# Reading a minibinder interface with FlhE, one mutation at a time

A methionine lies on a strand of the flagellar protein FlhE from Enterobacterales, offering a flexible, oily side chain on a surface otherwise rich in glutamines and charged residues. That surface is the site for a helical minibinder of 63 residues.

Target sequence: MKRMATGLLMMCCSASALAASGSWSDSKAGVTLQNRGQMASAAMLSPAANAPVMQSPSAAIDTISWSYSLLGPEPAGLQVQLCSSSNRCQQLDAAQGQTRNFFGQSAQSSFRLVFGVEGQGRLNPPLRVVSQQVIVNYH

Starting binder: SQEKPYDVIAKYGSFTDMMDAFKKFARERGFDPDANKGTEEYNEYMNEFMEIYAEKVREALAQ

Computed backbone of the complex, before any changes:
Amino acid sequence: MKRMATGLLMMCCSASALAASGSWSDSKAGVTLQNRGQMASAAMLSPAANAPVMQSPSAAIDTISWSYSLLGPEPAGLQVQLCSSSNRCQQLDAAQGQTRNFFGQSAQSSFRLVFGVEGQGRLNPPLRVVSQQVIVNYH
Amino acid sequence: SQEKPYDVIAKYGSFTDMMDAFKKFARERGFDPDANKGTEEYNEYMNEFMEIYAEKVREALAQ
């Protein structure tokens, strides 16, 4: 009979001094802007309450991948910011990409996209952001 | 508990006026935001500017 008392050695695993590596993602509908000179924040993108990252309070961001989709053409003067819940923002230069601008911040942070169009007058067609997504890679 | 800077501008300001002010702020400090869009330095100037500008809008509303 062998019961290593056994699971004992597995207990070293509980010394999780290292942050767990992983990723989380969220995606939601975007926003609609009717006029130039307006701006709107899209809904906050956050880890699910049961996501593994929520058990890793010391997990830190490596990279973030973002994307957003427009219905219709991109208007001249479109400006998009990716902002953390700590109000650090980065200008985005494309509808999708990857950034290290948030490296080392808490991987439990939430993010949102903020949309604005320079100029004045009505947008025709309106700016319609159908969807937005982030993927947060962490260690 | 203060409203986030972009929410202040979305409710009470003009995005175009804000961007014009940002470009002036940056150029006064020797940074050309049009030639350096998307850089880490651009983001740092924009973040610094937004804290100042949102506060100016809040102050104007309190008048």

Every structure and binding outcome here comes from computation, with nothing measured at the bench.

The methionine is the target's M39, and the binder's Y6, I9, A10 and F15 gather around it. Binder helix 2 also reaches target E118, while helix 3 lies along the target strand from C89 to Q91. Each candidate makes one mutation in the parent sequence, meaning the best binder so far, and is compared with it.

## 1. What does Y6I do in helix 1?

Result: Y6I is predicted to be tolerated, and the parent sequence stays as it is. Tyrosine rests against target M39, Q81, C83, C89 and V114. The smaller isoleucine keeps only M39 and V114, and binder D7 loses its hydrogen bond to target S41, apparently at little net cost.

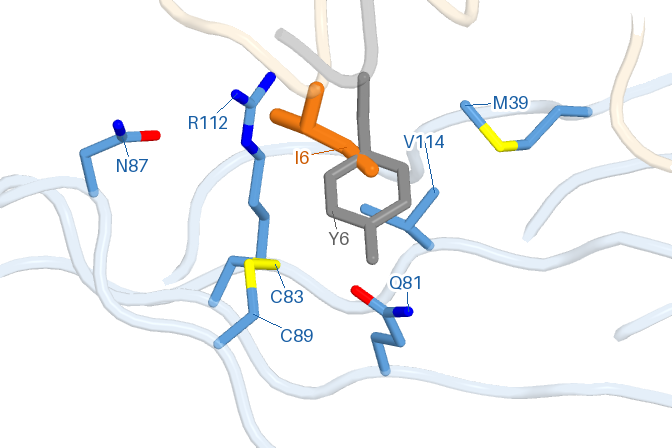
Y6I, with the old side chain in gray, the new one in orange and target residues, including M39, C89 and V114, in blue. These views use one predicted model apiece and draw its polar contacts as dashes; only those that persist from model to model count as bonds in the text.

## 2. How does K4S fare in the opening loop?

Result: K4S improves predicted binding and is carried forward. Lysine hydrogen-bonds to the backbone of target S85 and lies against N87 and R112. Serine trades these contacts for a hydrogen bond to R112. Removing a positive charge from beside that arginine probably helps.

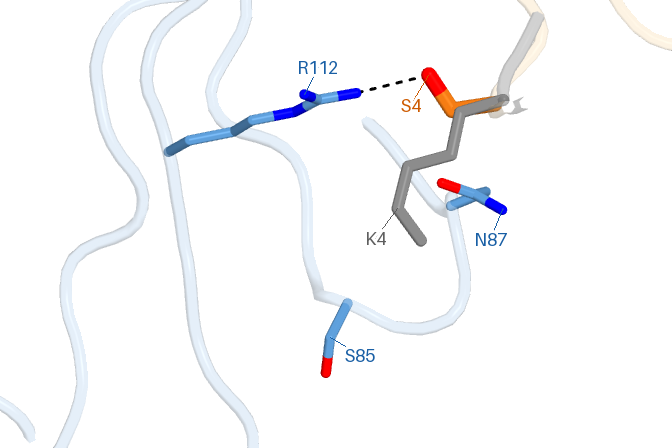
K4S beside target S85, N87 and R112.

## 3. What happens with N47L in helix 3?

Result: N47L is predicted to be severely damaging, so N47 stays. Asparagine hydrogen-bonds to the backbone of target C89. Leucine is similar in size but has no polar group, and it only grazes target R88. The missing bond is the likely cost.

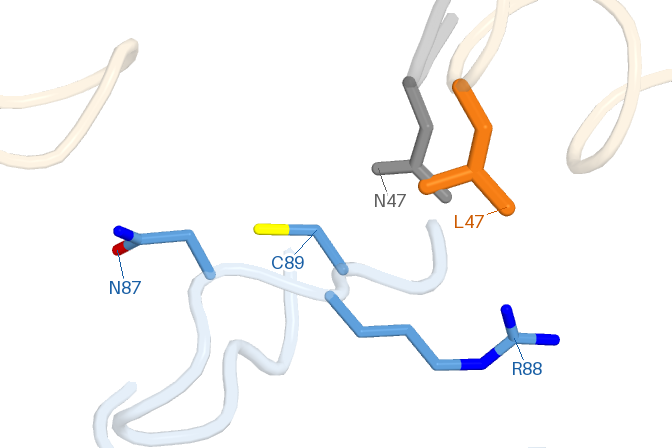
N47L with target N87, R88 and C89.

## 4. Does the hydroxyl added by F15Y matter?

Result: F15Y underperforms in silico and is dropped. Both rings sit among target G37, Q38, M39, Q79 and G116 to E118, and the backbone hydrogen bond with G37 persists. Binder M19 does lose contact with target E118, so the hydroxyl may disturb nearby packing.

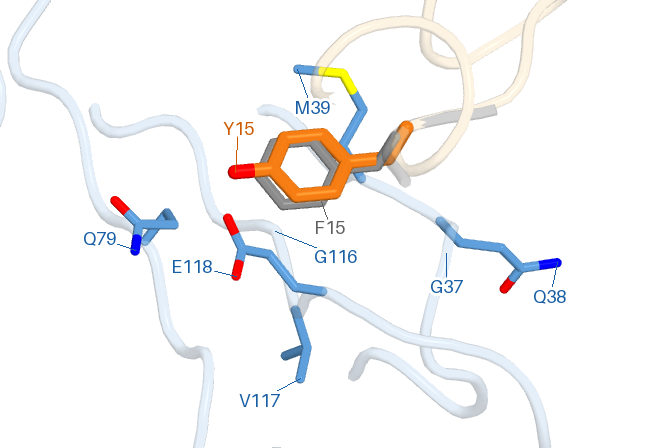
F15Y among target G37, M39, Q79 and E118.

## 5. What does a ring bring in N43Y?

Result: Predicted binding is sharply reduced by N43Y, and the parent sequence stands. Tyrosine still touches target Q90 but lacks asparagine's hydrogen bond to the Q91 backbone. Its hydroxyl probably sits too far out to stand in for the short amide.

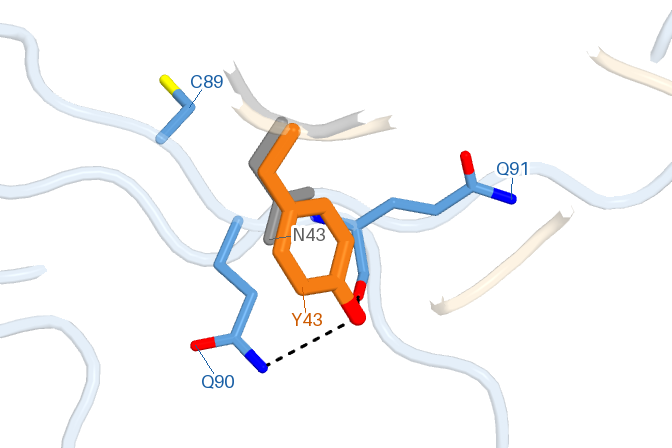
N43Y alongside target C89, Q90 and Q91.

## 6. How does the branched side chain of N47I compare?

Result: N47I reduces predicted binding and is set aside. Isoleucine leans on target R88, but its side chain cannot hydrogen-bond to the C89 backbone. As with leucine, a nonpolar contact seems a poor exchange for that bond.

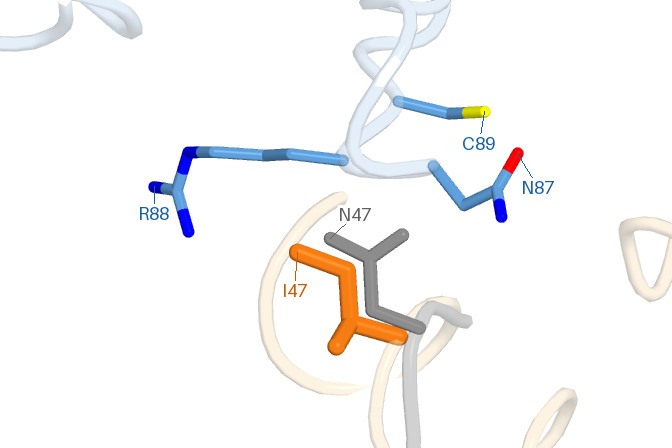
N47I near target N87, R88 and C89.

## 7. Does S14A register at the interface's edge?

Result: S14A is predicted to be damaging, and serine remains. Either residue merely brushes target G37, so the contacts do not explain the outcome. Serine may cap the start of binder helix 2, accepting a hydrogen bond from its backbone in a way alanine cannot.

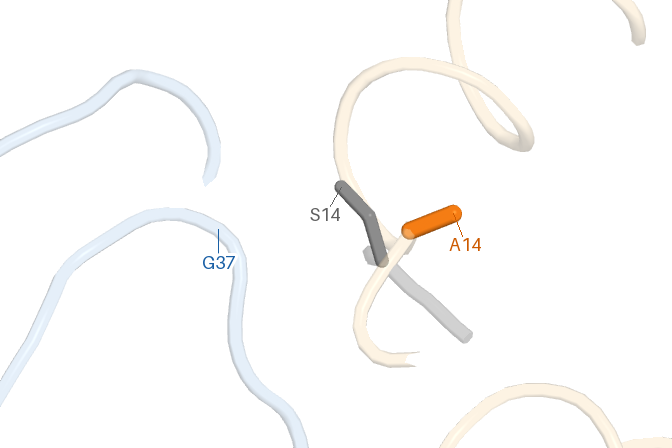
S14A next to target G37.

## 8. What follows when N43D turns an amide into an acid?

Result: N43D outperforms the parent sequence in silico and is adopted. Aspartate keeps the contact with target Q90 and the hydrogen bond to the Q91 backbone, and adds a bond to target N101. The backbone of binder G38 also bonds to Q91. A carboxylate is a strong hydrogen-bond acceptor with the same reach as the amide, which may explain the gain.

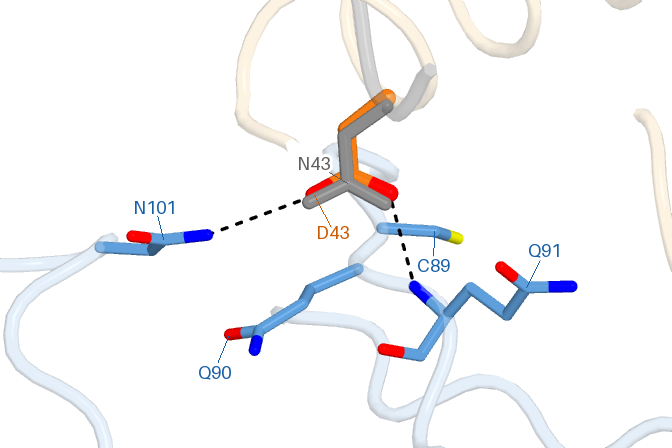
N43D with target Q90, Q91 and N101.

## 9. What does S4D do beside an arginine?

Result: With S4D, predicted binding is reduced, so S4 stays. Serine's hydrogen bond to target R112 becomes a salt bridge. Binder Y6 gains a hydrogen bond to target Q81 and binder M18 meets target M39, while binder G38 loses its bond to target Q91. These shifts do not clearly explain the decline, but they show that a new salt bridge guarantees nothing.

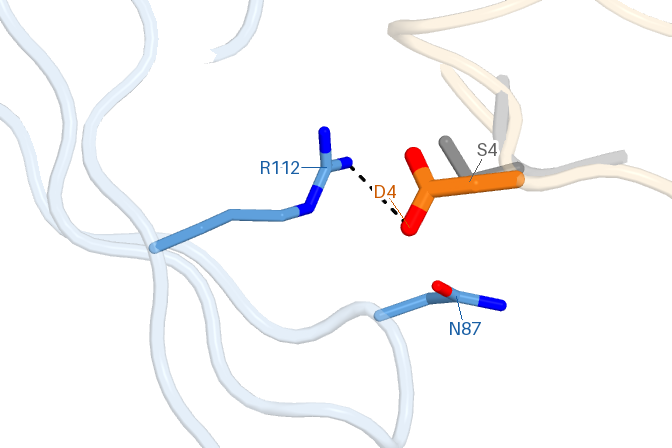
S4D beside target N87 and R112.

## 10. Does side-chain length matter in E44D?

Result: E44D leaves predicted binding essentially unchanged and is not carried forward. Glutamate forms a salt bridge with target R88, whereas the shorter aspartate finds no lasting partner. That bridge appears to contribute little, as is common for charge pairs exposed to water.

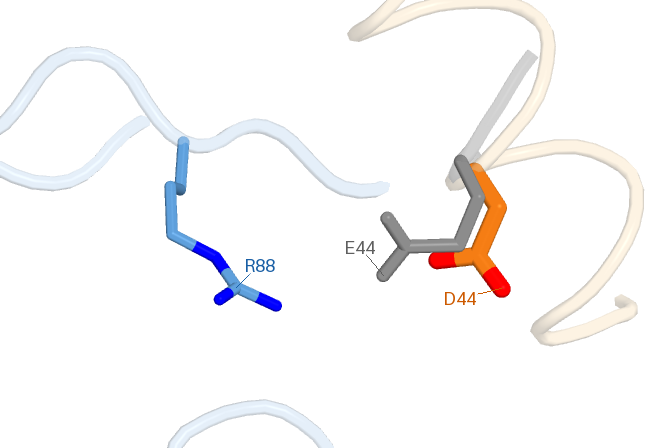
E44D with target R88.

## 11. What if Y6F removes a hydroxyl?

Result: Y6F underperforms in silico, leaving tyrosine in place. Phenylalanine touches the same target residues, M39, Q81, C83, C89 and V114, and binder F15 picks up target Q38. The contacts offer no clear reason for the loss.

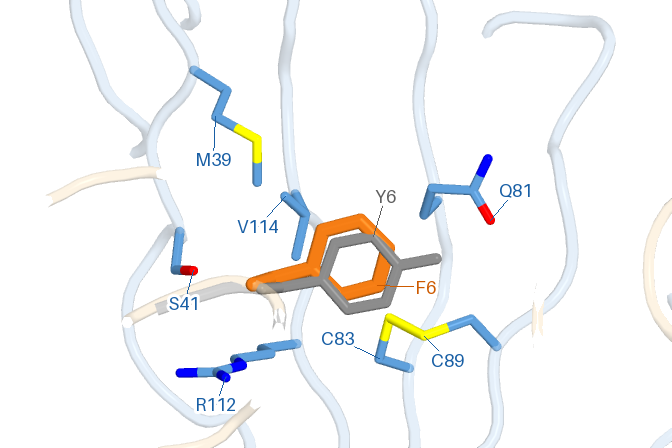
Y6F among target M39, Q81, C83, C89 and V114.

## 12. How does D43I fare against the strand?

Result: D43I is predicted to be highly damaging and is discarded. Isoleucine maintains contact with target Q90 but forfeits the hydrogen bonds to the Q91 backbone and N101. It probably leaves those polar groups covered without supplying a partner.

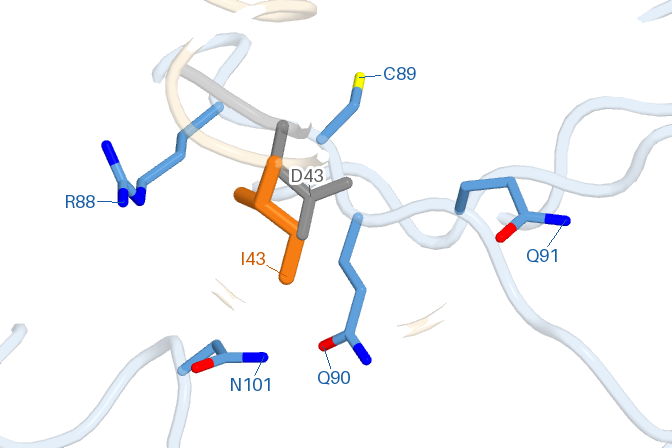
D43I facing target Q90, Q91 and N101.

## 13. What does Y6I do in the current parent sequence?

Result: This time Y6I is predicted to be advantageous, and it is kept. Isoleucine gives up target M39 and Q81, retains C83, C89 and V114, and adds R112. Binder F15 gains target Q38, while binder D7 and G38 lose their hydrogen bonds to target S41 and Q91, respectively.

The same mutation is neutral in candidate 1, which lacks K4S/N43D. That background may let isoleucine settle differently, though neither mutation can be singled out as the cause.

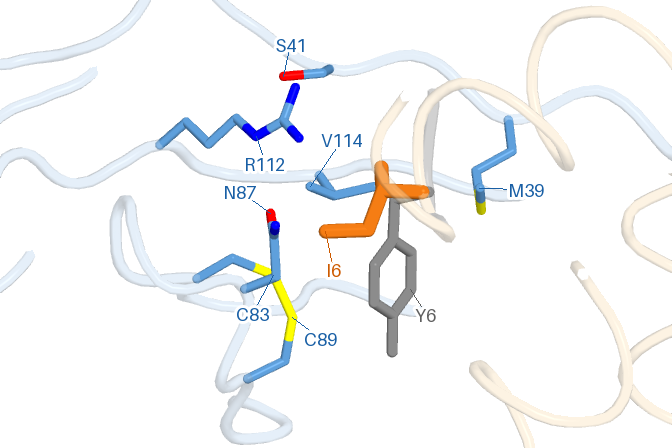
Y6I with target M39, C83, C89, R112 and V114.

## 14. Does the type of positive charge matter in K23R?

Result: Predicted binding is improved by K23R, which joins the parent sequence. Both side chains form a salt bridge with target E118, and the backbone of binder G38 regains its bond to target Q91. Arginine's broad guanidinium group may engage the carboxylate more effectively than lysine's amine.

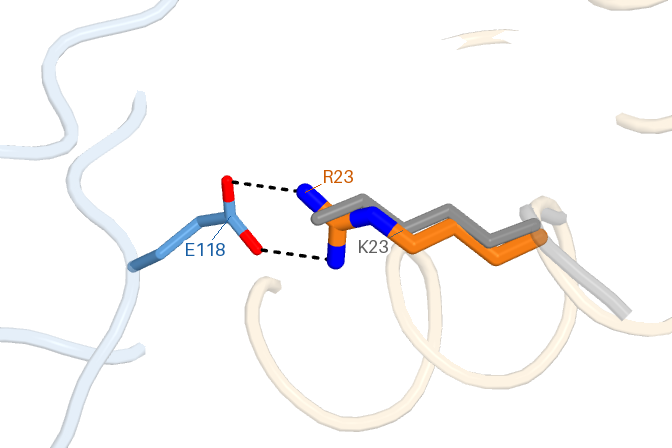
K23R opposite target E118.

## 15. How does arginine fare in S4R?

Result: S4R underperforms badly in silico, and serine is retained. Arginine reaches target S85 and N87, but replaces the hydrogen bond to R112 with a nearby like charge. Binder I6 leaves target C89 and R112 for M39, which binder M18 also touches. Repulsion is a plausible cause, consistent with the earlier benefit of removing lysine.

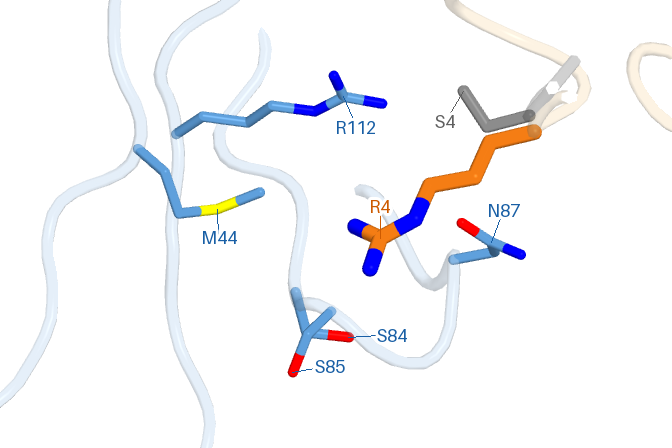
S4R near target S85, N87 and R112.

## 16. What does S14D do just before helix 2?

Result: S14D is predicted to be advantageous and is carried forward. Like serine, aspartate hardly meets target G37, and binder Y42 loses a hydrogen bond to target Q91, so the contacts do not account for the gain. Helix capping would fit both mutations here, since aspartate is good at it and alanine is poor.

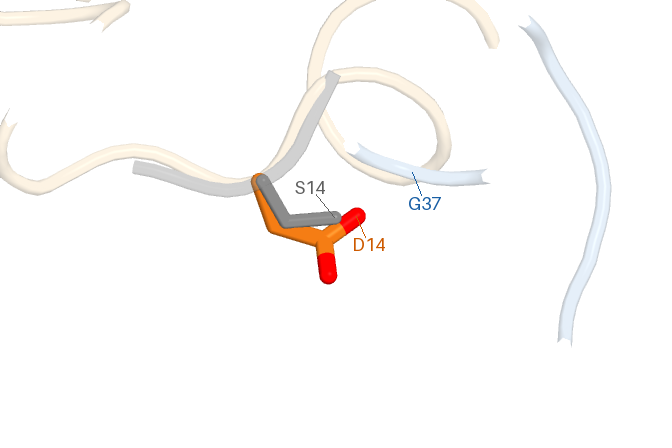
S14D next to target G37.

## 17. Does the charge reversal in K11E matter?

Result: K11E is predicted to be tolerated, with no clear gain, so K11 remains. Neither residue makes sustained contact with the target, which probably explains why the charge makes so little difference.

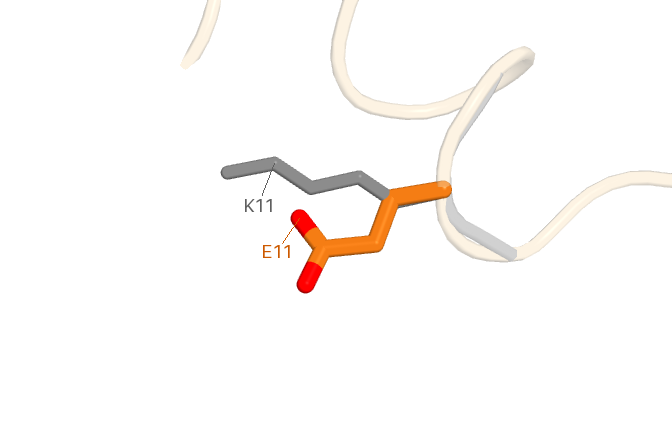
K11E, with no target residue near enough to be drawn.

## 18. What happens when I9E brings an acid to the methionine?

Result: I9E greatly reduces predicted binding and is rejected. Glutamate still lies against target M39, but a charge is probably a poor match for that oily side chain. Binder N47 and M50 also stop packing against target C89. New hydrogen bonds from binder Y42 to target Q91 and from binder D43 to target N101 evidently do not compensate.

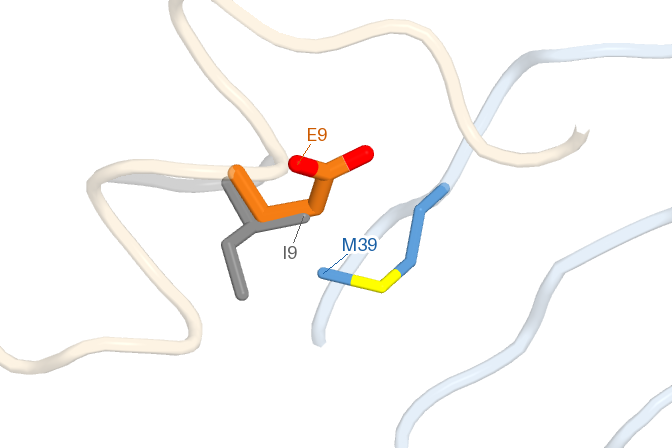
I9E against target M39.

## 19. How does the compact side chain of D43V compare?

Result: D43V is predicted to be strongly damaging, so aspartate stays. Valine touches target R88 and C89 as well as Q90, and binder M19 reaches target Q79, but the hydrogen bond to the target's Q91 backbone disappears. Tyrosine and isoleucine lose it too, suggesting that this bond matters more than added packing.

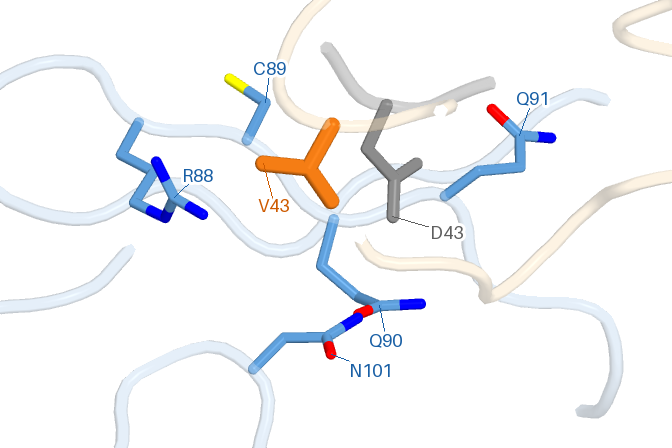
D43V alongside target R88, C89, Q90 and Q91.

## The resulting binder

The best design carries K4S/Y6I/S14D/K23R/N43D. It far outperforms the starting sequence in silico, and its interface is modelled with confidence.

Final binder: SQESPIDVIAKYGDFTDMMDAFRKFARERGFDPDANKGTEEYDEYMNEFMEIYAEKVREALAQ

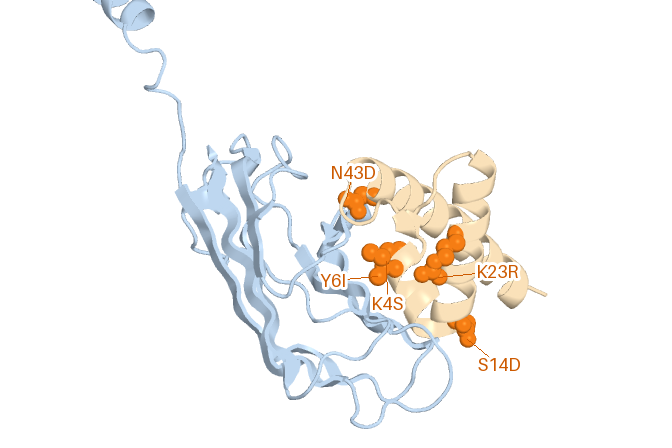
The whole final complex, with the target in pale blue, the binder in pale orange and side chains that differ from the start as orange spheres.

## What does FlhE want from a binder?

The predictions favor a nonpolar center. Binder I9, A10 and F15 cover target M39, with F15 also making a backbone hydrogen bond to target G37. In the final background, isoleucine suits binder position 6, against target C83, C89, R112 and V114.

Along helix 3, they favor short polar side chains that bond to the target's backbone: binder D43 to target Q91, and binder N47 to target C89. The bond from D43 to target N101 is absent from the final model, so the backbone bond looks like the more dependable feature.

Around the target's charges, the preferred arrangement puts a small, neutral serine at binder position 4 near target R112, which also pairs with binder D7, and an arginine at binder position 23 opposite target E118. Aspartate is favored at binder position 14, possibly to support the binder's own helix, while positions 11 and 44 tolerate the mutations tried.

In the binder, the predictions argue against a charge at position 4, especially a positive one, phenylalanine at 6, an acid at 9, alanine at 14 and tyrosine at 15. Most consistently, they disfavor trading the hydrogen bonds at 43 and 47 for hydrophobic or aromatic bulk.